The target was the RNA-binding S4 domain-containing protein from Sphingomonas.

Target sequence: MADSMRLDKFLWFARIVKTRSFAQAMAEQGHLRIDGRPIDRAAAPVRIGNILTFATHRGEVRTIRIEALPVRRGPPTEASACFQDLTPGN

Starting nanobody, numbered sequentially along the chain: QVKLQQSGGGLVQPGGSLRLSCAASESILNVAFAGWYRQAPGNQRELVATIYAIGYTKYADSVKGRFTISRDNAKNTVYLQMNNLEPGDTAVYYCNLEKALRGGRFASYWGQGTQVTVSS

Predicted starting complex, target first:
């Protein structure tokens, strides 16, 4: 059982983003932080308990905690179980 | 363009306290991270404290237990309460906001800097 996975795969598998290419772009352009640290690599490792903070397409701040590392881009209920949304009012 | 107005610096004796303020010209509700950095002459700018939109805080080891960052979303202002100041805290302090923009990007905004001098 792996204890980490690539950031871009997590974003895509957990349905944070709609496409693999957008997951890579989001991670590489410095528009996401892991545990408060800026990240500019799509392959940056993520682990259960990491806090991801990013801006949505609509310009909103989202903060999530990773709860599980998905092995595929599954149905929405499977994807939503991989993280907890910490953003207030959502 | 967000404008940041800093205030609250000055000269203080060791053991004293100062409260820095950083007032934004726009709502800070979409600010993912707000922070204070400092730079002493001849040194690189270093992170002092950061606060997440959700209220989590992180501090440099050198200031833990003495400094407290906070944010007041209603006043669009970020604060740094600095207690038990030491000569090593002497620096120009800069506030920074990382604001979410449409298209999934952050924009970084910096205050003008405020001098804090701790001298015996």
């Amino acid at each position: 059982m792996a204890d980490s996975m690539r950031l871009d795969k997590f974003l895509w598998f957990a349905r944070i983003v709609k496409t693999r290419s957008f997951a890579q772009a989001m991670a590489e352009q410095g528009h996401l932080r892991i545990d408060g640290r800026p990240i500019d690599r799509a392959a940056a490792p993520v682990r259960i308990g990491n806090i991801l903070t990013f801006a949505t397409h609509r310009g909103e701040v989202r903060t999530i905690r990773i709860e599980a590392l998905p092995v595929r881009r599954g149905p929405p209920t499977e994807a939503s179980a991989c993280f907890q949304d910490l953003t207030p009012g959502n | 363009q967000v404008k940041l107005q800093q205030s609250g610096g000055g000269l203080v004796q060791p053991g004293g306290s100062l409260r820095l303020s950083c007032a934004a010209s726009e709502s800070i509700l979409n600010v993912a991270f707000a922070g204070w950095y400092r730079q002493a002459p001849g040194n690189q700018r270093e992170l002092v404290a950061t606060i997440y939109a959700i209220g989590y805080t992180k501090y440099a080891d050198s200031v833990k237990g003495r400094f407290t960052i906070s944010r007041d979303n209603a006043k669009n202002t970020v604060y740094l309460q600095m207690n038990n100041l030491e000569p090593g805290d002497t620096a120009v302090y800069y506030c920074n906001l990382e604001k979410a923009l449409r298209g999934g990007r952050f924009a970084s905004y910096w205050g003008q800097g405020t001098q804090v001098t701790v001298s015996s």

All structures and binding effects described here came from computation rather than measurement.

## Design 1

We begin with F33Q/Y56W/G103Y/F106L. Binder F33 had rested on target R33, G36 and T53, Y56 on target I51 and L86, and F106 on target H31 and T53–A55, while G103 hydrogen-bonded to the target's H57 backbone. The variant showed far poorer predicted binding. No reliable pose emerged, leaving the cause open.

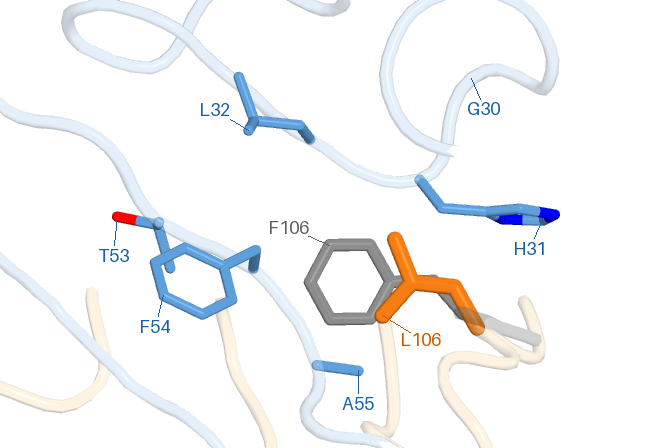
F106L overlaid on the parent pose near target H31 and T53–A55, with the old side chain gray, the new one orange and target residues blue. Dashes in these pictures mark polar contacts in a single prediction; some don't hold up in repeat predictions, and the text doesn't count them.

## Design 2

F33T/K58R/L101Y/G103L revisited binder F33 and G103, and changed K58, which bonded to the target's D35 backbone, and L101, which grazed target A55, T56 and G59. Bearing these substitutions, the binder was predicted to bind far less strongly. Its placement was again uncertain. Both designs so far had removed the ring at 33 and the flexible glycine at 103, and either loss might have mattered.

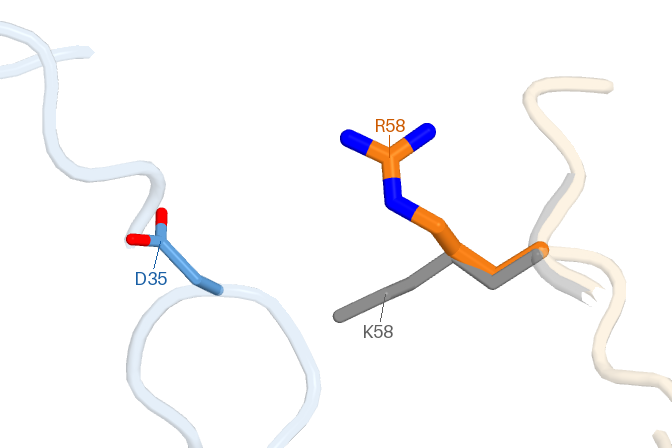
K58R overlaid on the parent pose beside target D35.

## Design 3

N30L/Y56K replaced binder N30, which brushed target G59 and V61, and Y56, which lay on target I51 and L86. Predicted affinity was seemingly far below that of the parent sequence. There was no trustworthy pose, though a charged lysine might suit those hydrophobic neighbors poorly.

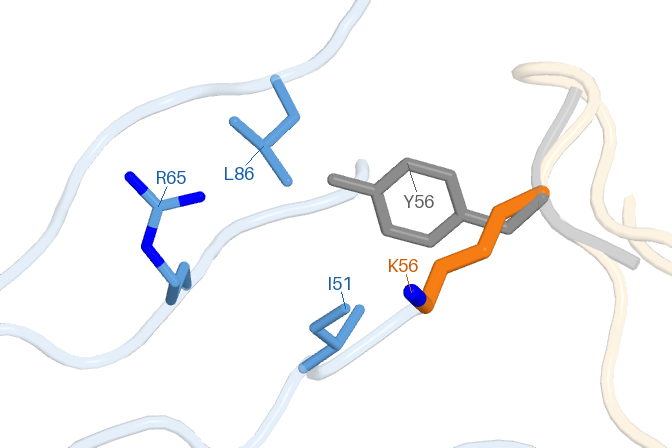
Y56K near target I51, R65 and L86.

## Design 4

F33Y/R102K added a hydroxyl to the binder ring against target R33 and T53, and shortened R102, which skimmed target H57–G59. If these substitutions were made, binding would probably be compromised. The tyrosine gained hydrogen bonds to the target backbone, and the lysine met target R58. However, binder E98 lost its salt bridge to target R33, perhaps outweighing those gains.

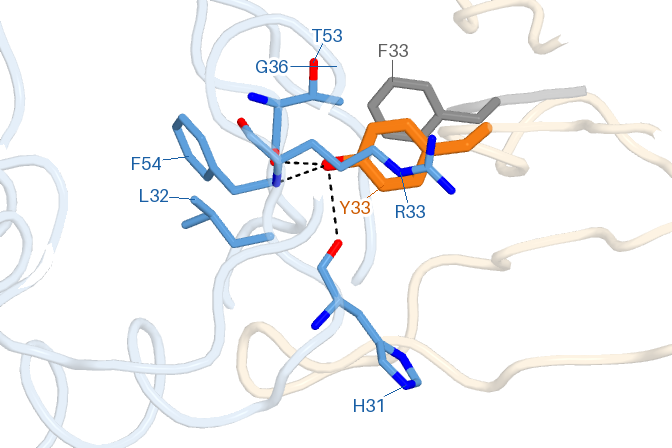
F33Y among target H31, R33, G36 and T53.

## Design 5

In G104W/F106L, binder G104 had offered only a backbone hydrogen bond to target T56, while F106 covered target H31 and T53–A55. The pair was evaluated, and the prediction was strongly favorable. W104 kept the bond and nestled against target V17, F22, M26, F54, T56 and H57, while L106 bonded to target H31 through its backbone and leaned on H31 and R33. Covering that largely hydrophobic patch plausibly helped, although neither substitution was tested alone. This became the parent sequence.

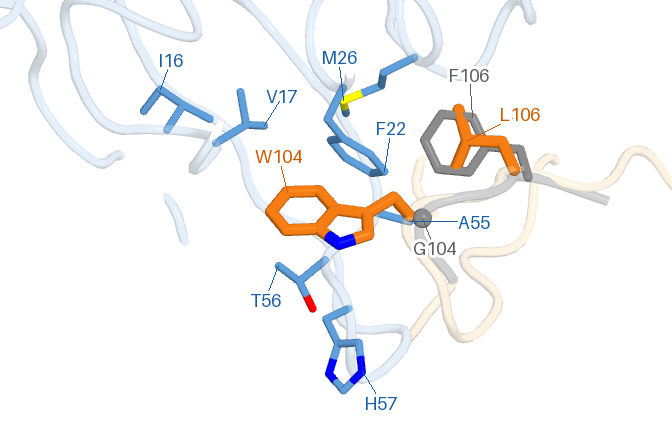
G104W/F106L near target V17, F22, M26, T56 and H57.

## Design 6

Next came Y52T/A53N/A100V/L101V. Binder Y52 had bonded to the backbone of target D35 and G36, A53 touched target V61, and A100 and, faintly, L101 touched target A55. The variant showed much poorer modelled binding. The pose shifted, T52 hardly reached the target, and binder G103 lost its bond to target H57. Shrinking residue 52 may have removed a support.

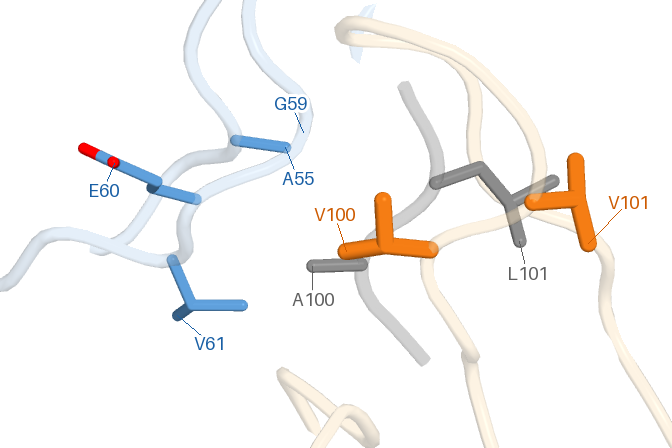
A100V/L101V near target A55, G59 and V61.

## Design 7

F33L/A53N/I54G/A100P altered the binder's contacts with target R33, G36 and T53 (from F33), V61 (from A53), T63, L86 and P88 (from I54), and A55 (from A100). So substituted, the binder was expected to bind more strongly. L33 retained target R33 and T53, N53 reached target P88, and P100 met target V61. G54 made little contact, but framework L47 now touched target G36 and R37. A smaller residue 33 or a proline-stiffened CDR3 might have improved the fit. All four substitutions were carried forward.

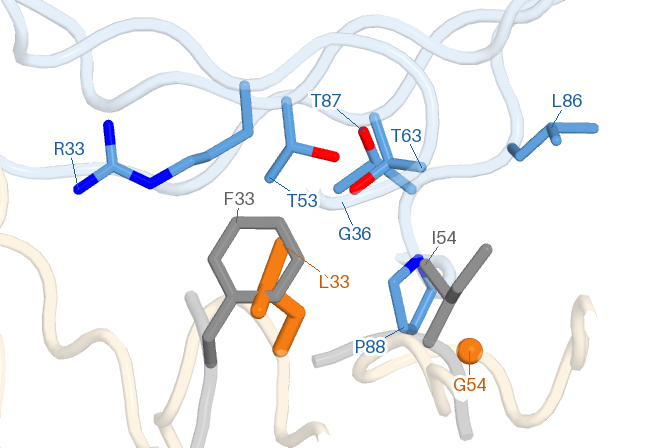
F33L/I54G near target R33, T53, T63, L86 and P88.

## Design 8

W104F/L106I changed the binder tryptophan on the target's F22 patch and the leucine against target H31 and R33. Computed affinity appeared lower than the parent sequence's. F104 kept target F22, T56 and H57 but no longer reached V17, M26 or F54, while I106 packed against target F54. The smaller ring probably covered the patch less well, though the isoleucine could share the blame.

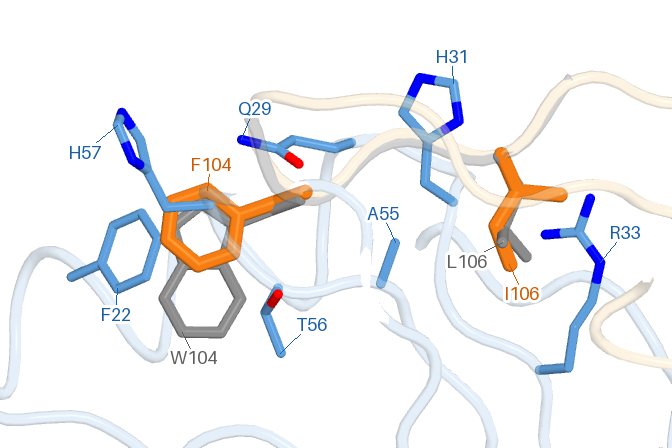
W104F/L106I near target F22, H31, R33, T56 and H57.

## Design 9

Before Y52R/G54L/Y56N/P100R, binder Y52 had contacted target G36, I51 and T63, G54 grazed target P88, Y56 touched target L86, and P100 touched target V61. Were these substitutions made, binding would likely be severely compromised. The binder adopted a different pose, with R52 and N56 at target P88–N90. The new polar side chains may have been ill suited to the original, largely nonpolar surface.

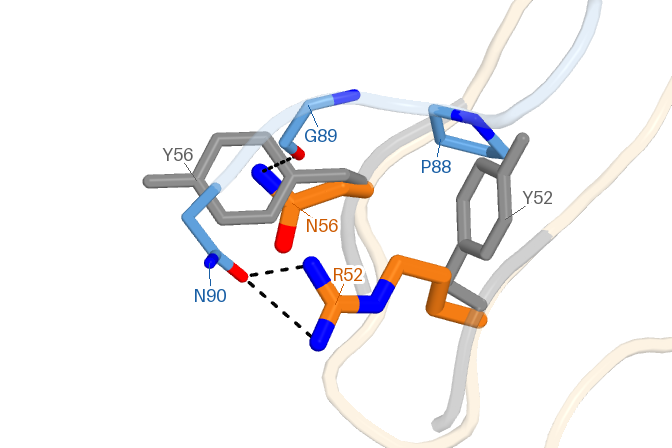
Y52R/Y56N near target P88, G89 and N90, with the old binder overlaid on the new pose.

## Design 10

L33Y/R105H replaced binder L33, against target R33 and T53, and R105, against target H31. The computed verdict was strongly unfavorable. Y33 bonded to the target's G36 backbone and H105 to target H31, but binder L47 and Y52 lost their hold on G36. As in design 4, a tyrosine at 33 came with new hydrogen bonds yet may have disturbed neighboring contacts.

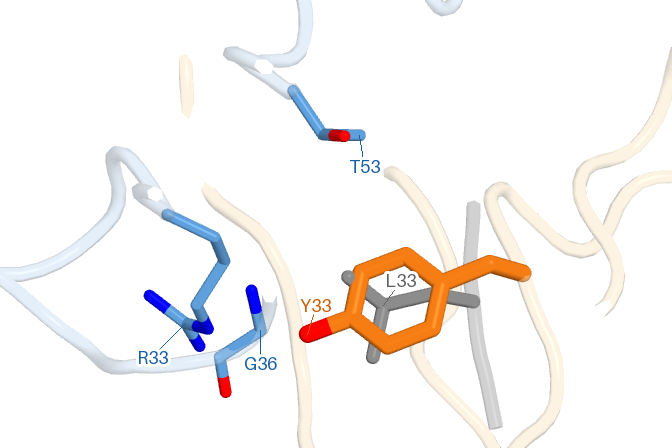
L33Y beside target R33, G36 and T53.

## Design 11

G54T/Y56F gave a side chain to the binder glycine near target P88 and removed the hydroxyl from the tyrosine on target L86. The variant showed essentially unchanged predicted binding. T54 reached target T63 and L86, and F56 stayed on L86. The hydroxyl seemed dispensable and the added contacts of little value, unless opposing effects cancelled. The parent sequence stayed.

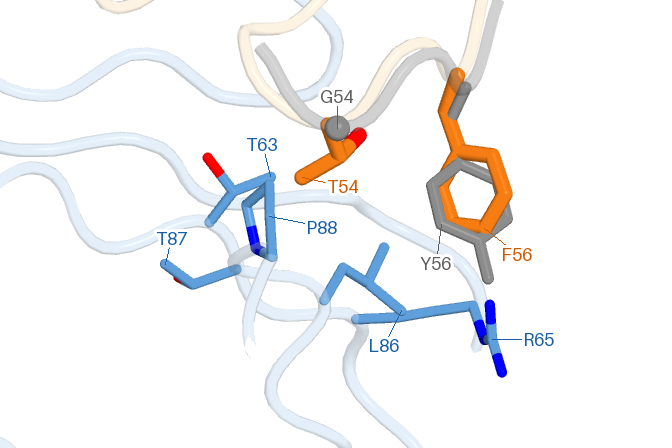
G54T/Y56F near target T63, L86 and P88.

## Design 12

In A32L/Y52A/Y56M/L101M, binder A32 had touched target V61, Y52 target G36, I51 and T63, and Y56 target L86, with L101 only skirting the surface. With these substitutions, the binder was modelled as binding far less strongly. L32 added target T53 and F54 and M56 added target I51, but A52 scarcely made contact and binder L33 left target T53. Crowding at 32 or a gap at 52 could explain this.

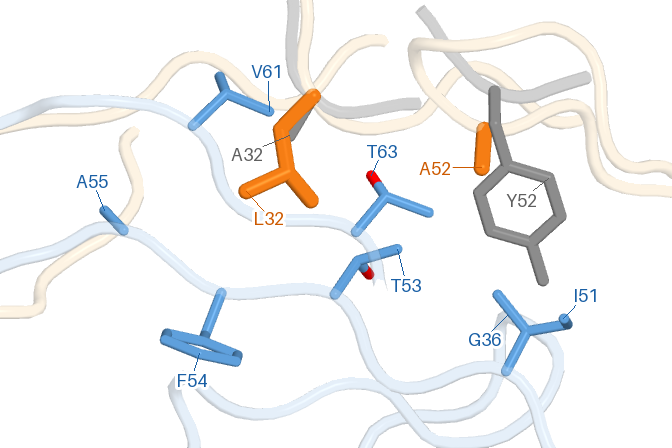
A32L/Y52A near target I51, T53, F54, V61 and T63.

## Design 13

R105I/L106Y changed both binder residues lying on target H31. Predicted affinity was apparently far lower than for the parent sequence. No dependable pose was found, so contacts offered no explanation.

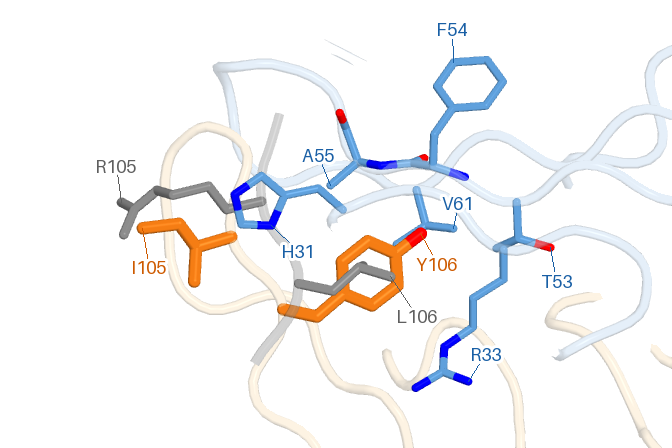
R105I/L106Y near target H31, R33 and T53–A55.

## Design 14

L33F/L106N replaced the two binder leucines flanking target R33. If both were changed, binding would probably suffer. F33 touched target R33 and G36 but not T53, and N106 hydrogen-bonded to target H31 without the leucine's packing. Binder Y37 and N96 gained bonds to target R33, yet polar contacts seemingly could not replace the nonpolar fit.

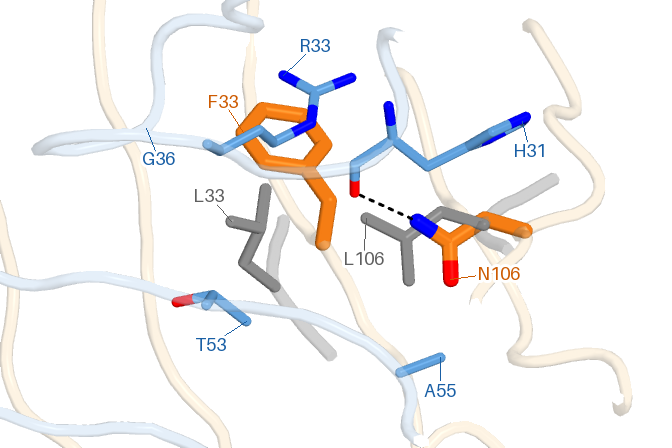
L33F/L106N near target H31, R33, G36 and T53.

## Design 15

Y52L/Y56I exchanged two binder tyrosines, the first bonded to the target's G36 backbone and resting on I51 and T63, the second on target L86. On evaluation, the predicted effect was favorable. Both new side chains converged on target I51, while binder N53 met target V61 and E98 packed against target R33. Branched hydrophobic residues may have fitted around I51 well enough to offset the lost hydrogen bonds. This became the parent sequence.

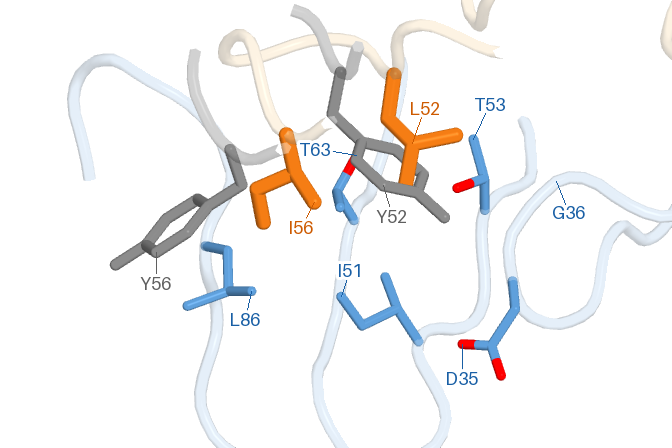
Y52L/Y56I near target G36, I51, T63 and L86.

## Design 16

R102H/L106N replaced binder R102, against target R58, and L106, against target H31 and R33. The variant showed far poorer predicted binding. Its pose was too uncertain to interpret, though asparagine at 106 had also accompanied a decline in design 14.

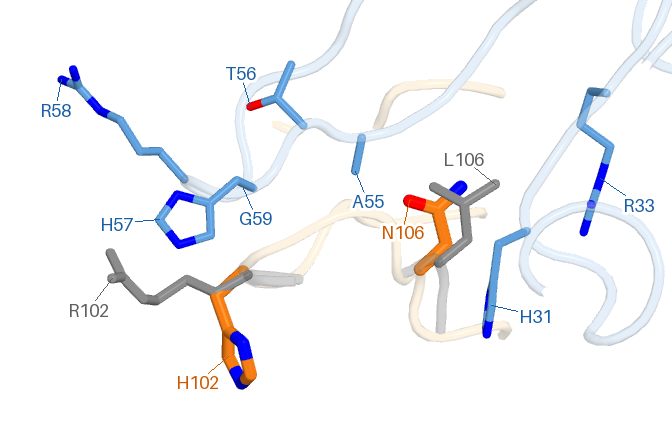
R102H/L106N overlaid on the parent pose near target H31, R33, H57 and R58.

## The resulting binder

Design 15 was best overall, with a confidently modelled interface and far better predicted binding than the start. It carried F33L/Y52L/A53N/I54G/Y56I/A100P/G104W/F106L.

Final sequence: QVKLQQSGGGLVQPGGSLRLSCAASESILNVALAGWYRQAPGNQRELVATILNGGITKYADSVKGRFTISRDNAKNTVYLQMNNLEPGDTAVYYCNLEKPLRGWRLASYWGQGTQVTVSS

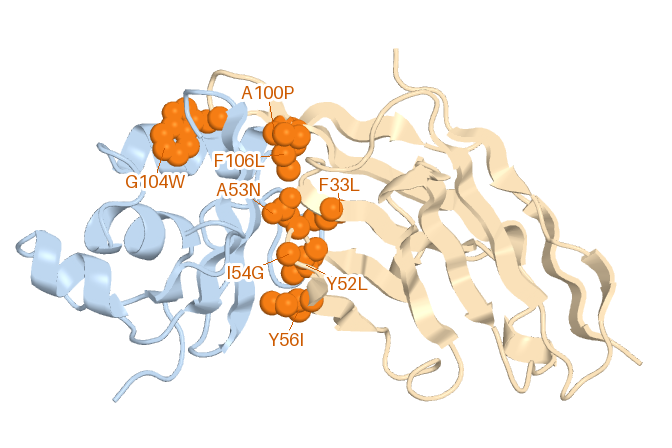
The final complex, with the target pale blue, the binder pale orange and side chains differing from the start as orange spheres.

So what did this target want? The predictions favored a large aromatic at binder 104, with tryptophan spanning target V17, F22, M26 and F54, and backbone bonds from binder 103 and 104 to target H57 and T56. They favored leucines at binder 33 and 106 around target R33, and branched hydrophobic residues at 52 and 56 on target I51. The best design also had salt bridges from binder E98 to target R33 and binder K58 to target D35, with binder A32, N53 and P100 on target V61 and R105 on target H31.

The predictions disfavored designs with polar residues at binder 33 or 106, small or charged ones at 52, lysine or asparagine at 56, or replacements for G103 or R105. Because substitutions always came in groups, these preferences remained inferences, but nonpolar fit generally fared better than added hydrogen bonds.